# Exploring an antibody interface with a Pedobacter regulator

The target was a helix-turn-helix transcriptional regulator from Pedobacter, possibly a single domain of the full protein. The site spanned helices and neighbouring loops, mixing charged and hydrophobic side chains.

Target sequence: MKKEAGIVIKAIRLRLGYKQEYVAQKINISASLLGHIENGRVGLDIDKLYLLANLYHVLPRNILEIAIELYKNKTEDGLDRAISYITTK

The binder was an antibody Fv with a heavy and a light chain, each numbered sequentially.

Starting sequences: VH: EVQLVESGGGLVQPGGSLRLSCATSGFTFSDYTMSWVRQPPGKALEWLGFIRSKENGETTEYSASVKGRFSISRDNSQSILYLQMNTLRAEDSATYYCAREFSFSNGIAYWGQGTSVTVSS VL: DIVMTQSPSSLAVSAGEKVTMSCKSSQSLFDEDDGTNYLAWYQQKPGQSPKLLIYWASTRHSGVPDRFTGSGSGTDFTLTINGVQAEDLAVYYCKQYYSLYTFGGGTKLELK

Predicted complex (target, then binder):
Amino acid sequence: MKKEAGIVIKAIRLRLGYKQEYVAQKINISASLLGHIENGRVGLDIDKLYLLANLYHVLPRNILEIAIELYKNKTEDGLDRAISYITTK
Amino acid sequence: EVQLVESGGGLVQPGGSLRLSCATSGFTFSDYTMSWVRQPPGKALEWLGFIRSKENGETTEYSASVKGRFSISRDNSQSILYLQMNTLRAEDSATYYCAREFSFSNGIAYWGQGTSVTVSS
Amino acid sequence: DIVMTQSPSSLAVSAGEKVTMSCKSSQSLFDEDDGTNYLAWYQQKPGQSPKLLIYWASTRHSGVPDRFTGSGSGTDFTLTINGVQAEDLAVYYCKQYYSLYTFGGGTKLELK
Repeated sequence: MKKEAGIVIKAIRLRLGYKQEYVAQKINISASLLGHIENGRVGLDIDKLYLLANLYHVLPRNILEIAIELYKNKTEDGLDRAISYITTK
Repeated sequence: EVQLVESGGGLVQPGGSLRLSCATSGFTFSDYTMSWVRQPPGKALEWLGFIRSKENGETTEYSASVKGRFSISRDNSQSILYLQMNTLRAEDSATYYCAREFSFSNGIAYWGQGTSVTVSS
Repeated sequence: DIVMTQSPSSLAVSAGEKVTMSCKSSQSLFDEDDGTNYLAWYQQKPGQSPKLLIYWASTRHSGVPDRFTGSGSGTDFTLTINGVQAEDLAVYYCKQYYSLYTFGGGTKLELK
């Protein structure tokens, strides 16, 4: 699941147009650590999930739901729409 | 299910024109950047151009090899992508693919089956 | 214009072997602002349309087997197949999408 969580938070950040360094500073981690989390090399913990969700103005459960669907369905089809939906509210 | 079906290929003389169509289904067509890619027999893939989504203004970009001769358009109401090819040359003979991009990754994940174009006198 | 160079142009290996192929770009594909290498790998089996294998240089597209690994950054990229299978017979293309799109010349993989 850490691969799928990394894909989802990276896709949201790119959708919102945020720089990796900016997000890392806002949640008080290094840009290198954020990169490892986004690449799935380091797991996304609950505290960082909460901070990222707040920064991105989305619900933490929505990030998890999209990551779970990606993991279960083994396809990125529909991922763009799901991310667009949760980031425009 | 995502489907992309190219049509309009065939035999054409040098200097001629041809319009290819790509009928799409299984996704909201207007939300996606769409590309055309060609492959001459036994040769490498060559990207030709793309047309951006409705949200991004439907602007086009082209490779240097076809700029000025080819134009890409889309009909969002019918979910059809077009490639207009003018001033055709023998080196334009290829299989032509339409392709849908992911907006978050700009990867081309869905390709049509291709339509064959032969430019011969 | 970004030039993409793949090597080798072809190779033949036995089933179960490890295969490594190279893709080099004339310019860096790494965007420091978004932390991303804009490099993708595609597989094209005989008589078929290409299929996406890897995007962001190292992220496997869903459904792609774990034996496919993308690595590298900047100008030098590698696709590795760990334990080649008969179904992996294909031509493999890299594509840059940092500035417009450019495909490499391809690497043909054959089984002995």

At the start, heavy CDR-H3 lay against target Ala11 and the stretch from Glu76 to Asp80. Light CDR-L1 met target Lys10, Arg13, Leu14, Lys19 and Gln20, while light CDR-L2 reached from target Lys3 and Ile7 across to the loop carrying Glu76.

Each variant was made from, and compared with, the best design up to that point, called the parent sequence. The structures and binding effects described here may be plausible, but all were computed and none was measured.

## 1. Light Leu29

The first variant changed light leucine 29 to valine in CDR-L1, where the leucine had no persistent contact with the target. The change was predicted to improve binding and entered the parent sequence. Valine made no lasting contact either, so the contacts did not explain the gain.

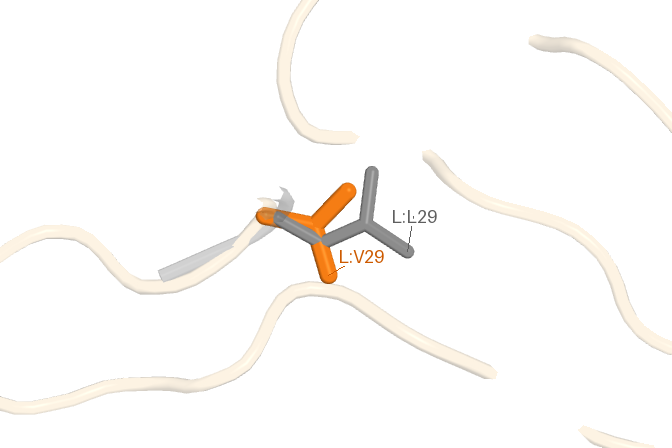
Light leucine 29 to valine, with the old side chain gray and the new one orange; target residues, blue in the close-ups, were too distant to draw here. The close-ups each come from a single predicted structure, whose polar contacts are dashed; a bond that most other predictions lack is treated as absent in the text.

## 2. Heavy Ser103

Next came heavy serine 103 to phenylalanine in CDR-H3. The serine hydrogen-bonded to target Asp80 through both its backbone and its side chain. This change was expected to hurt, and serine stayed.

Phenylalanine kept the backbone bond and rested against target Arg15 and Asp80. Hydrogen bonds also appeared from heavy Thr28 to target Arg81 and from the light Arg60 backbone to target Lys3. These additions apparently did not make up for replacing a small polar group with a bulky hydrophobic ring beside a carboxylate.

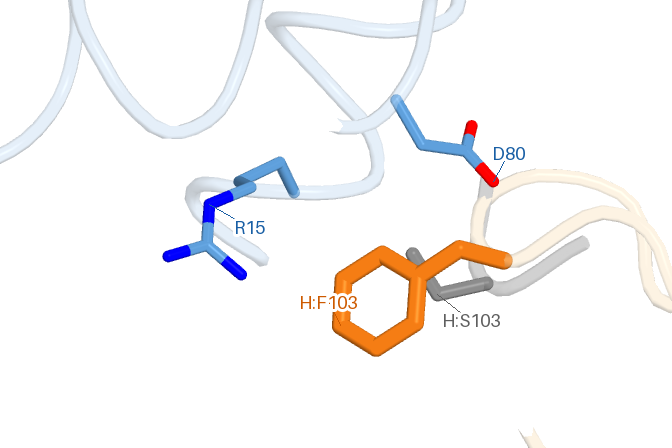
Heavy serine 103 to phenylalanine, with target Arg15 and Asp80.

## 3. Heavy Gly107 and light Phe30

This variant combined heavy glycine 107 to valine in CDR-H3 with light phenylalanine 30 to tyrosine in CDR-L1. Neither original residue touched the target consistently. By the model, the variant was more likely to bind, and both changes were carried forward. The new residues also lacked stable contacts. An effect on loop shape was possible, but neither change could be credited alone.

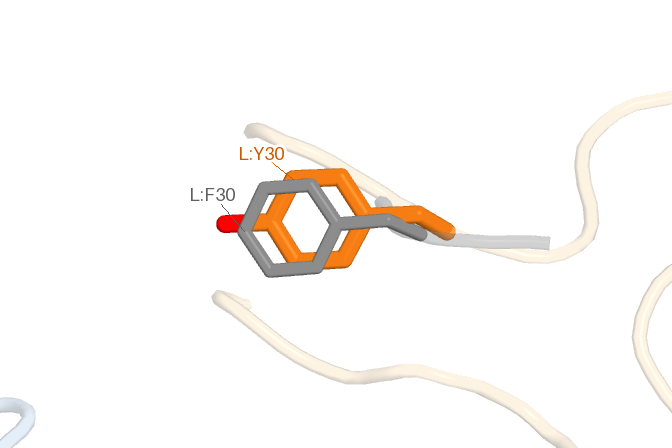
Light phenylalanine 30 to tyrosine, with no target residue near enough to draw.

## 4. Heavy Glu55

In CDR-H2, the change was heavy glutamate 55 to alanine. The glutamate formed a salt bridge with target Arg15 and a hydrogen bond with target Thr88. The substitution was predicted to destabilize the complex and was dropped.

Alanine, short and uncharged, held neither partner. Heavy Tyr32 gained a hydrogen bond to target Asp80, but the lost polar contacts probably mattered more.

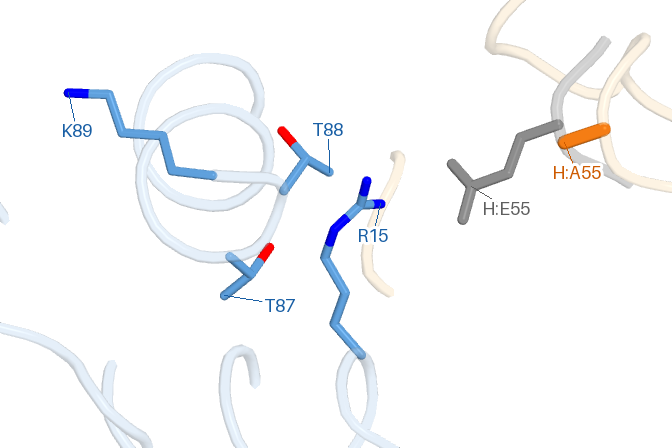
Heavy glutamate 55 to alanine, with target Arg15, Thr87, Thr88 and Lys89.

## 5. Heavy Phe102

Changing heavy phenylalanine 102 to tyrosine added a hydroxyl to a CDR-H3 ring that lay against target Glu76. This was expected to help, and tyrosine joined the parent sequence.

The ring still leaned on Glu76, with no new hydrogen bond to account for the result. A more polar ring may simply have suited these acidic surroundings.

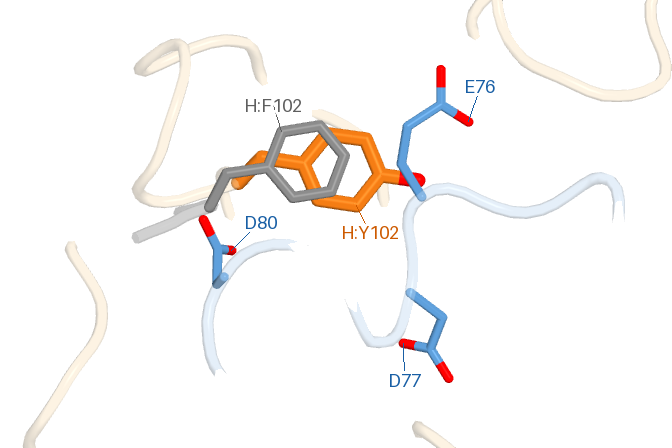
Heavy phenylalanine 102 to tyrosine, with target Glu76, Asp77 and Asp80.

## 6. Heavy Phe104

Further along CDR-H3 came heavy phenylalanine 104 to methionine. The phenylalanine nestled among target Ala11, Glu76, Leu79 and Asp80, and its backbone hydrogen-bonded to Asp80. The change was predicted to impair binding severely and was not kept.

Methionine preserved the backbone bond and most of the packing but lost Glu76. A flexible chain probably filled this space less well than a broad, rigid ring.

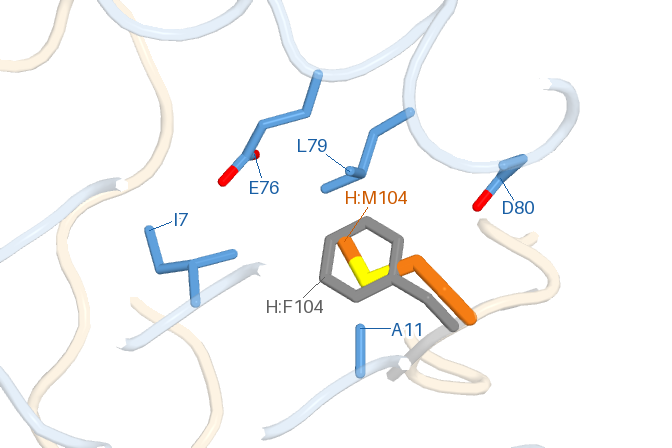
Heavy phenylalanine 104 to methionine, with target Ile7, Ala11, Glu76, Leu79 and Asp80.

## 7. Heavy Ser103 and light Gly35

Here heavy serine 103 to arginine accompanied light glycine 35 to histidine in CDR-L1. In the parent sequence, the serine sat against target Asp80 and bonded to it through its backbone, while the glycine only grazed target Lys10 and Gln20. The model made this variant far less likely to bind, so both changes were discarded.

The antibody adopted a different pose. Arginine formed a salt bridge with target Asp80 and a backbone hydrogen bond with target Glu76, and histidine brushed target Lys2. Either larger residue might have disrupted the original fit, a reminder that a new salt bridge need not mean a better interface.

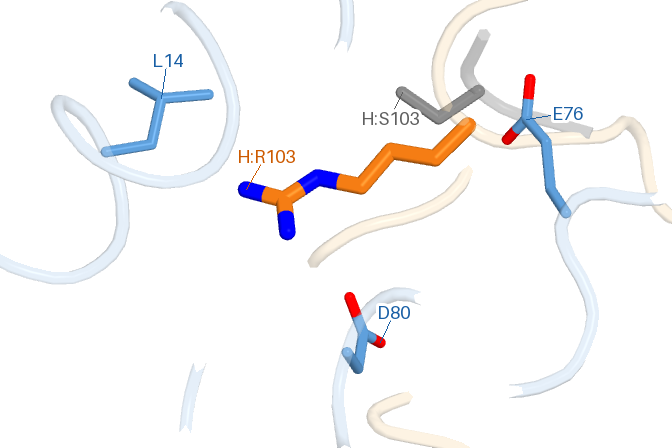
Heavy serine 103 to arginine, with the old binder laid onto the new pose beside target Leu14, Glu76 and Asp80.

## 8. Heavy Phe104

Heavy phenylalanine 104 to tryptophan enlarged the ring that contacted target Ala11, Glu76, Leu79 and Asp80. It was predicted to destabilize the complex, and phenylalanine remained.

Tryptophan reached the same residues, but a side-chain hydrogen bond to Asp80 replaced the backbone one. Heavy Tyr32 gained a bond to target Asp80, while light Tyr55 lost its packing against target Glu76. The extra bulk seemed to fit only by disturbing its neighbours.

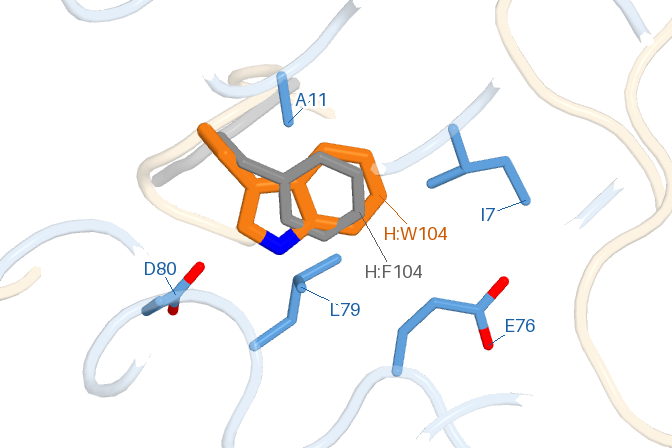
Heavy phenylalanine 104 to tryptophan, with target Ile7, Ala11, Glu76, Leu79 and Asp80.

## 9. Heavy Phe104

Heavy phenylalanine 104 to leucine placed a branched aliphatic group where the ring had spanned target Ala11, Glu76, Leu79 and Asp80. This was expected to hurt greatly and was set aside.

Leucine retained Ala11, Asp80 and the backbone bond and picked up target Arg15, but lost Glu76 and Leu79. Heavy Tyr110 also lost its hydrogen bond to target Asp77. As with methionine, hydrophobicity without the ring's shape appeared insufficient.

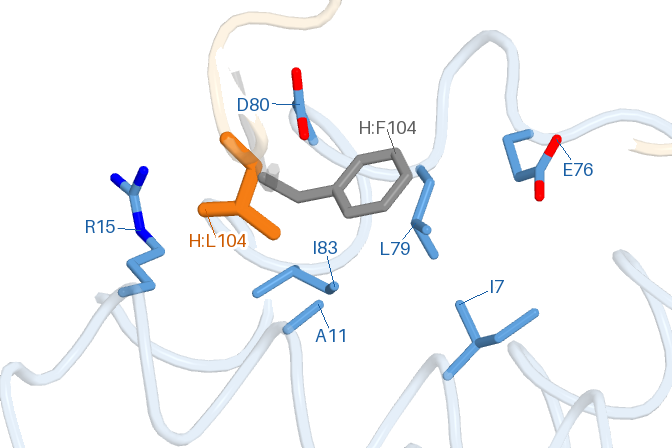
Heavy phenylalanine 104 to leucine, with target residues including Ala11, Arg15, Glu76, Leu79 and Asp80.

## 10. Light Gly35

This variant changed light glycine 35 to leucine, at the CDR-L1 position that skimmed target Lys10 and Gln20. A large impairment of binding was predicted, so glycine was retained.

The antibody could not be placed reliably, leaving no new contacts to interpret. Glycine takes little room and permits unusual backbone angles. A need for either property would fit both this result and the histidine-containing variant.

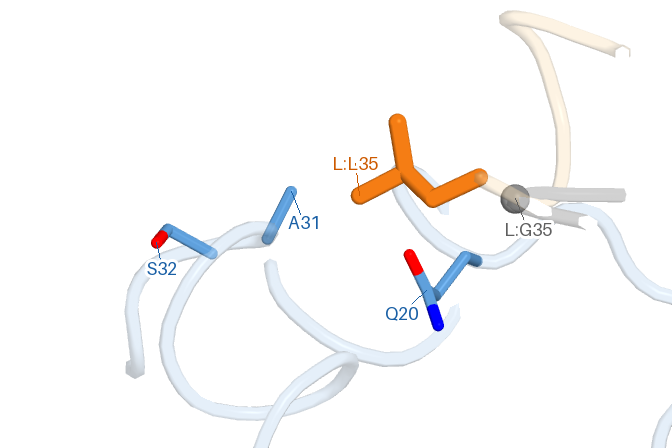
Light glycine 35 to leucine, with target Gln20, Ala31 and Ser32.

## 11. Heavy Tyr102 and Phe104

Heavy tyrosine 102 to lysine was paired with heavy phenylalanine 104 to asparagine. Both rings touched target Glu76, and Phe104 also met target Ala11, Leu79 and Asp80. The pair was predicted to destabilize the complex strongly and was not adopted.

No dependable binding geometry emerged. Removing both rings probably cost more packing than a positive charge near the acidic residues could repay, although the two effects could not be separated.

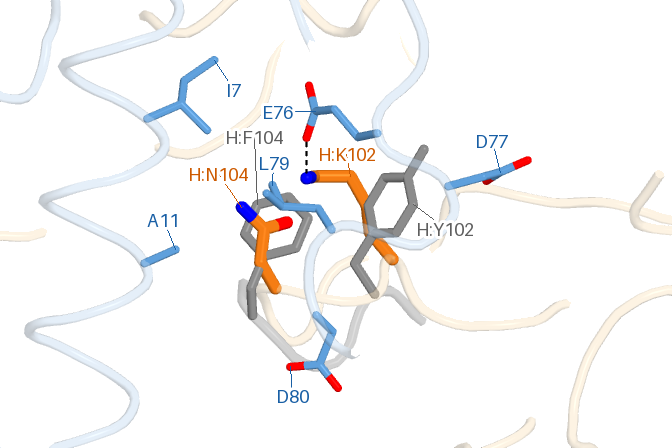
Heavy tyrosine 102 to lysine and phenylalanine 104 to asparagine, with target residues including Ala11, Glu76, Asp77, Leu79 and Asp80.

## 12. Heavy Phe104

Heavy phenylalanine 104 to tyrosine put a hydroxyl on the ring lying among target Ala11, Glu76, Leu79 and Asp80. Predicted binding was essentially unchanged, and the parent sequence stood.

Tyrosine reproduced the packing and the backbone bond, while light His61 replaced light Tyr55 in packing against target Glu76. The six-membered aromatic ring thus seemed to be the important feature, with the hydroxyl merely tolerated.

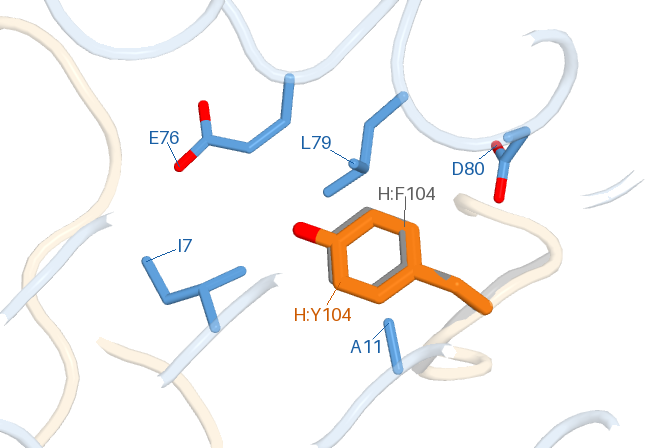
Heavy phenylalanine 104 to tyrosine, with target Ile7, Ala11, Glu76, Leu79 and Asp80.

## 13. Heavy Tyr110 and light Arg60

Heavy tyrosine 110 to tryptophan in CDR-H3 came with light arginine 60 to isoleucine in CDR-L2. The tyrosine hydrogen-bonded to target Asp77, and the arginine's backbone to target Lys3. Together the changes were predicted to stabilize the complex, and both passed into the parent sequence.

Tryptophan lay against Asp77 without the hydrogen bond, and isoleucine kept the backbone bond to Lys3. The broader ring, the removal of a positive charge near that lysine, or both might have been responsible.

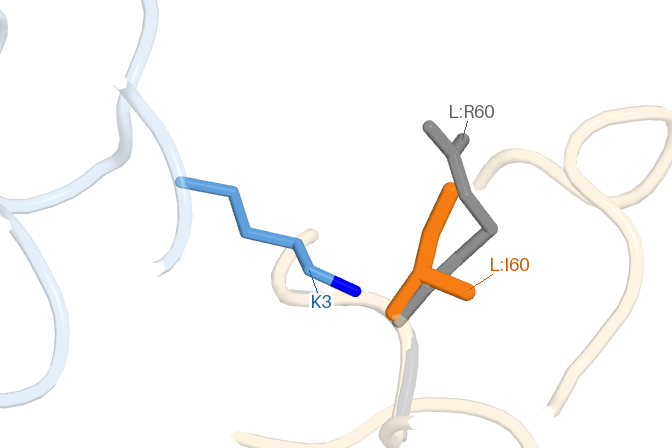
Light arginine 60 to isoleucine, with target Lys3.

## 14. Heavy Tyr102

Heavy tyrosine 102 to isoleucine replaced the ring resting on target Glu76. This variant was much less likely to bind, by the model, and tyrosine stayed.

Isoleucine still touched Glu76, but heavy Ser103 and Phe104 lost their backbone bonds to target Asp80, which Ser103 now bonded through its side chain. Target Ile7 gained contact with heavy Phe104 and lost it with light Trp56. Branching close to the backbone may have distorted a loop shape that both phenylalanine and tyrosine supported.

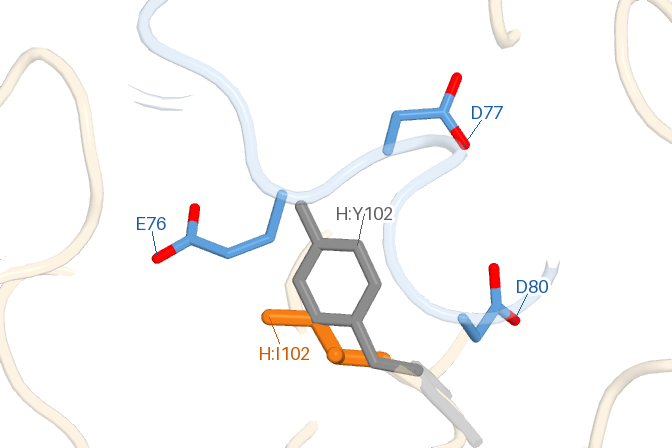
Heavy tyrosine 102 to isoleucine, with target Glu76, Asp77 and Asp80.

## 15. Light Thr59 and Ser62

In CDR-L2, light threonine 59 to aspartate was combined with light serine 62 to aspartate. The threonine contacted target Ile7. The serine lay against target Lys74 and Thr75 and hydrogen-bonded to target Glu76 through backbone and side chain. The changes were expected to hurt substantially, and neither was kept.

The modelled pose was too uncertain to read. Charge beside hydrophobic Ile7 and repulsion from Glu76 were both plausible causes.

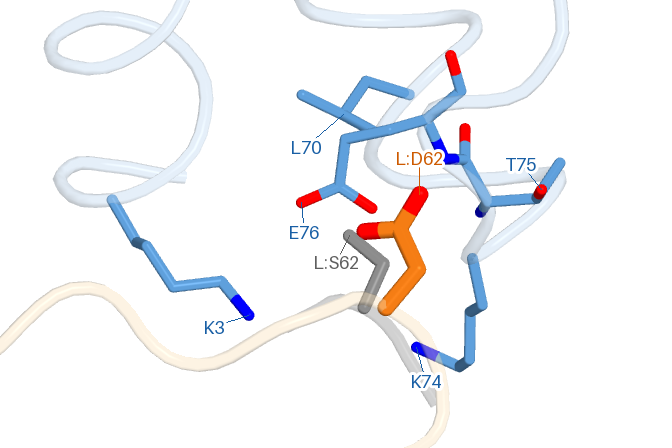
Light serine 62 to aspartate, with the variant laid onto the earlier design's pose beside target Lys3, Leu70, Lys74, Thr75 and Glu76.

## The resulting design and the target's preferences

Variant 13 was the best overall, with a confidently modelled interface and far better predicted binding than the start. It had acquired heavy Tyr102, Val107 and Trp110, and light Val29, Tyr30 and Ile60.

Final sequences: VH: EVQLVESGGGLVQPGGSLRLSCATSGFTFSDYTMSWVRQPPGKALEWLGFIRSKENGETTEYSASVKGRFSISRDNSQSILYLQMNTLRAEDSATYYCAREYSFSNVIAWWGQGTSVTVSS VL: DIVMTQSPSSLAVSAGEKVTMSCKSSQSVYDEDDGTNYLAWYQQKPGQSPKLLIYWASTIHSGVPDRFTGSGSGTDFTLTINGVQAEDLAVYYCKQYYSLYTFGGGTKLELK

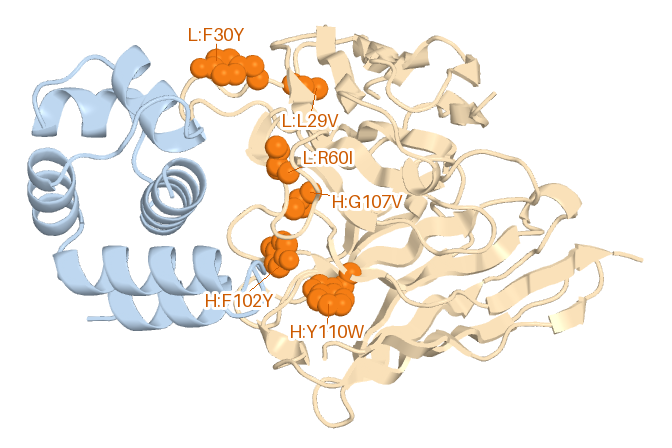
The whole final complex, with the target pale blue, the binder pale orange and side chains that differ from the start as orange spheres.

The predictions favored an aromatic CDR-H3 against the target's Glu76 to Asp80 stretch. That meant phenylalanine or tyrosine at heavy 104, tyrosine at heavy 102 and a small serine at heavy 103, with the backbone bonded to target Asp80. Heavy Arg100 kept its salt bridge to target Asp77, though it was never varied. Glutamate was preferred to alanine at heavy 55, even though its contacts were absent from the final interface.

On the light chain, the favored design paired Asp33 with target Lys19, laid Trp56 across target Ile7, Lys10 and Leu14, and kept uncharged Thr59 and Ser62. Light Ile60 and heavy Trp110 were supported only as a pair, as were light Tyr30 and heavy Val107.

The predictions argued against non-aromatic residues at heavy 102 and 104, tryptophan at heavy 104, bulky side chains at heavy 103 or light 35, and aspartates placed together at light 59 and 62.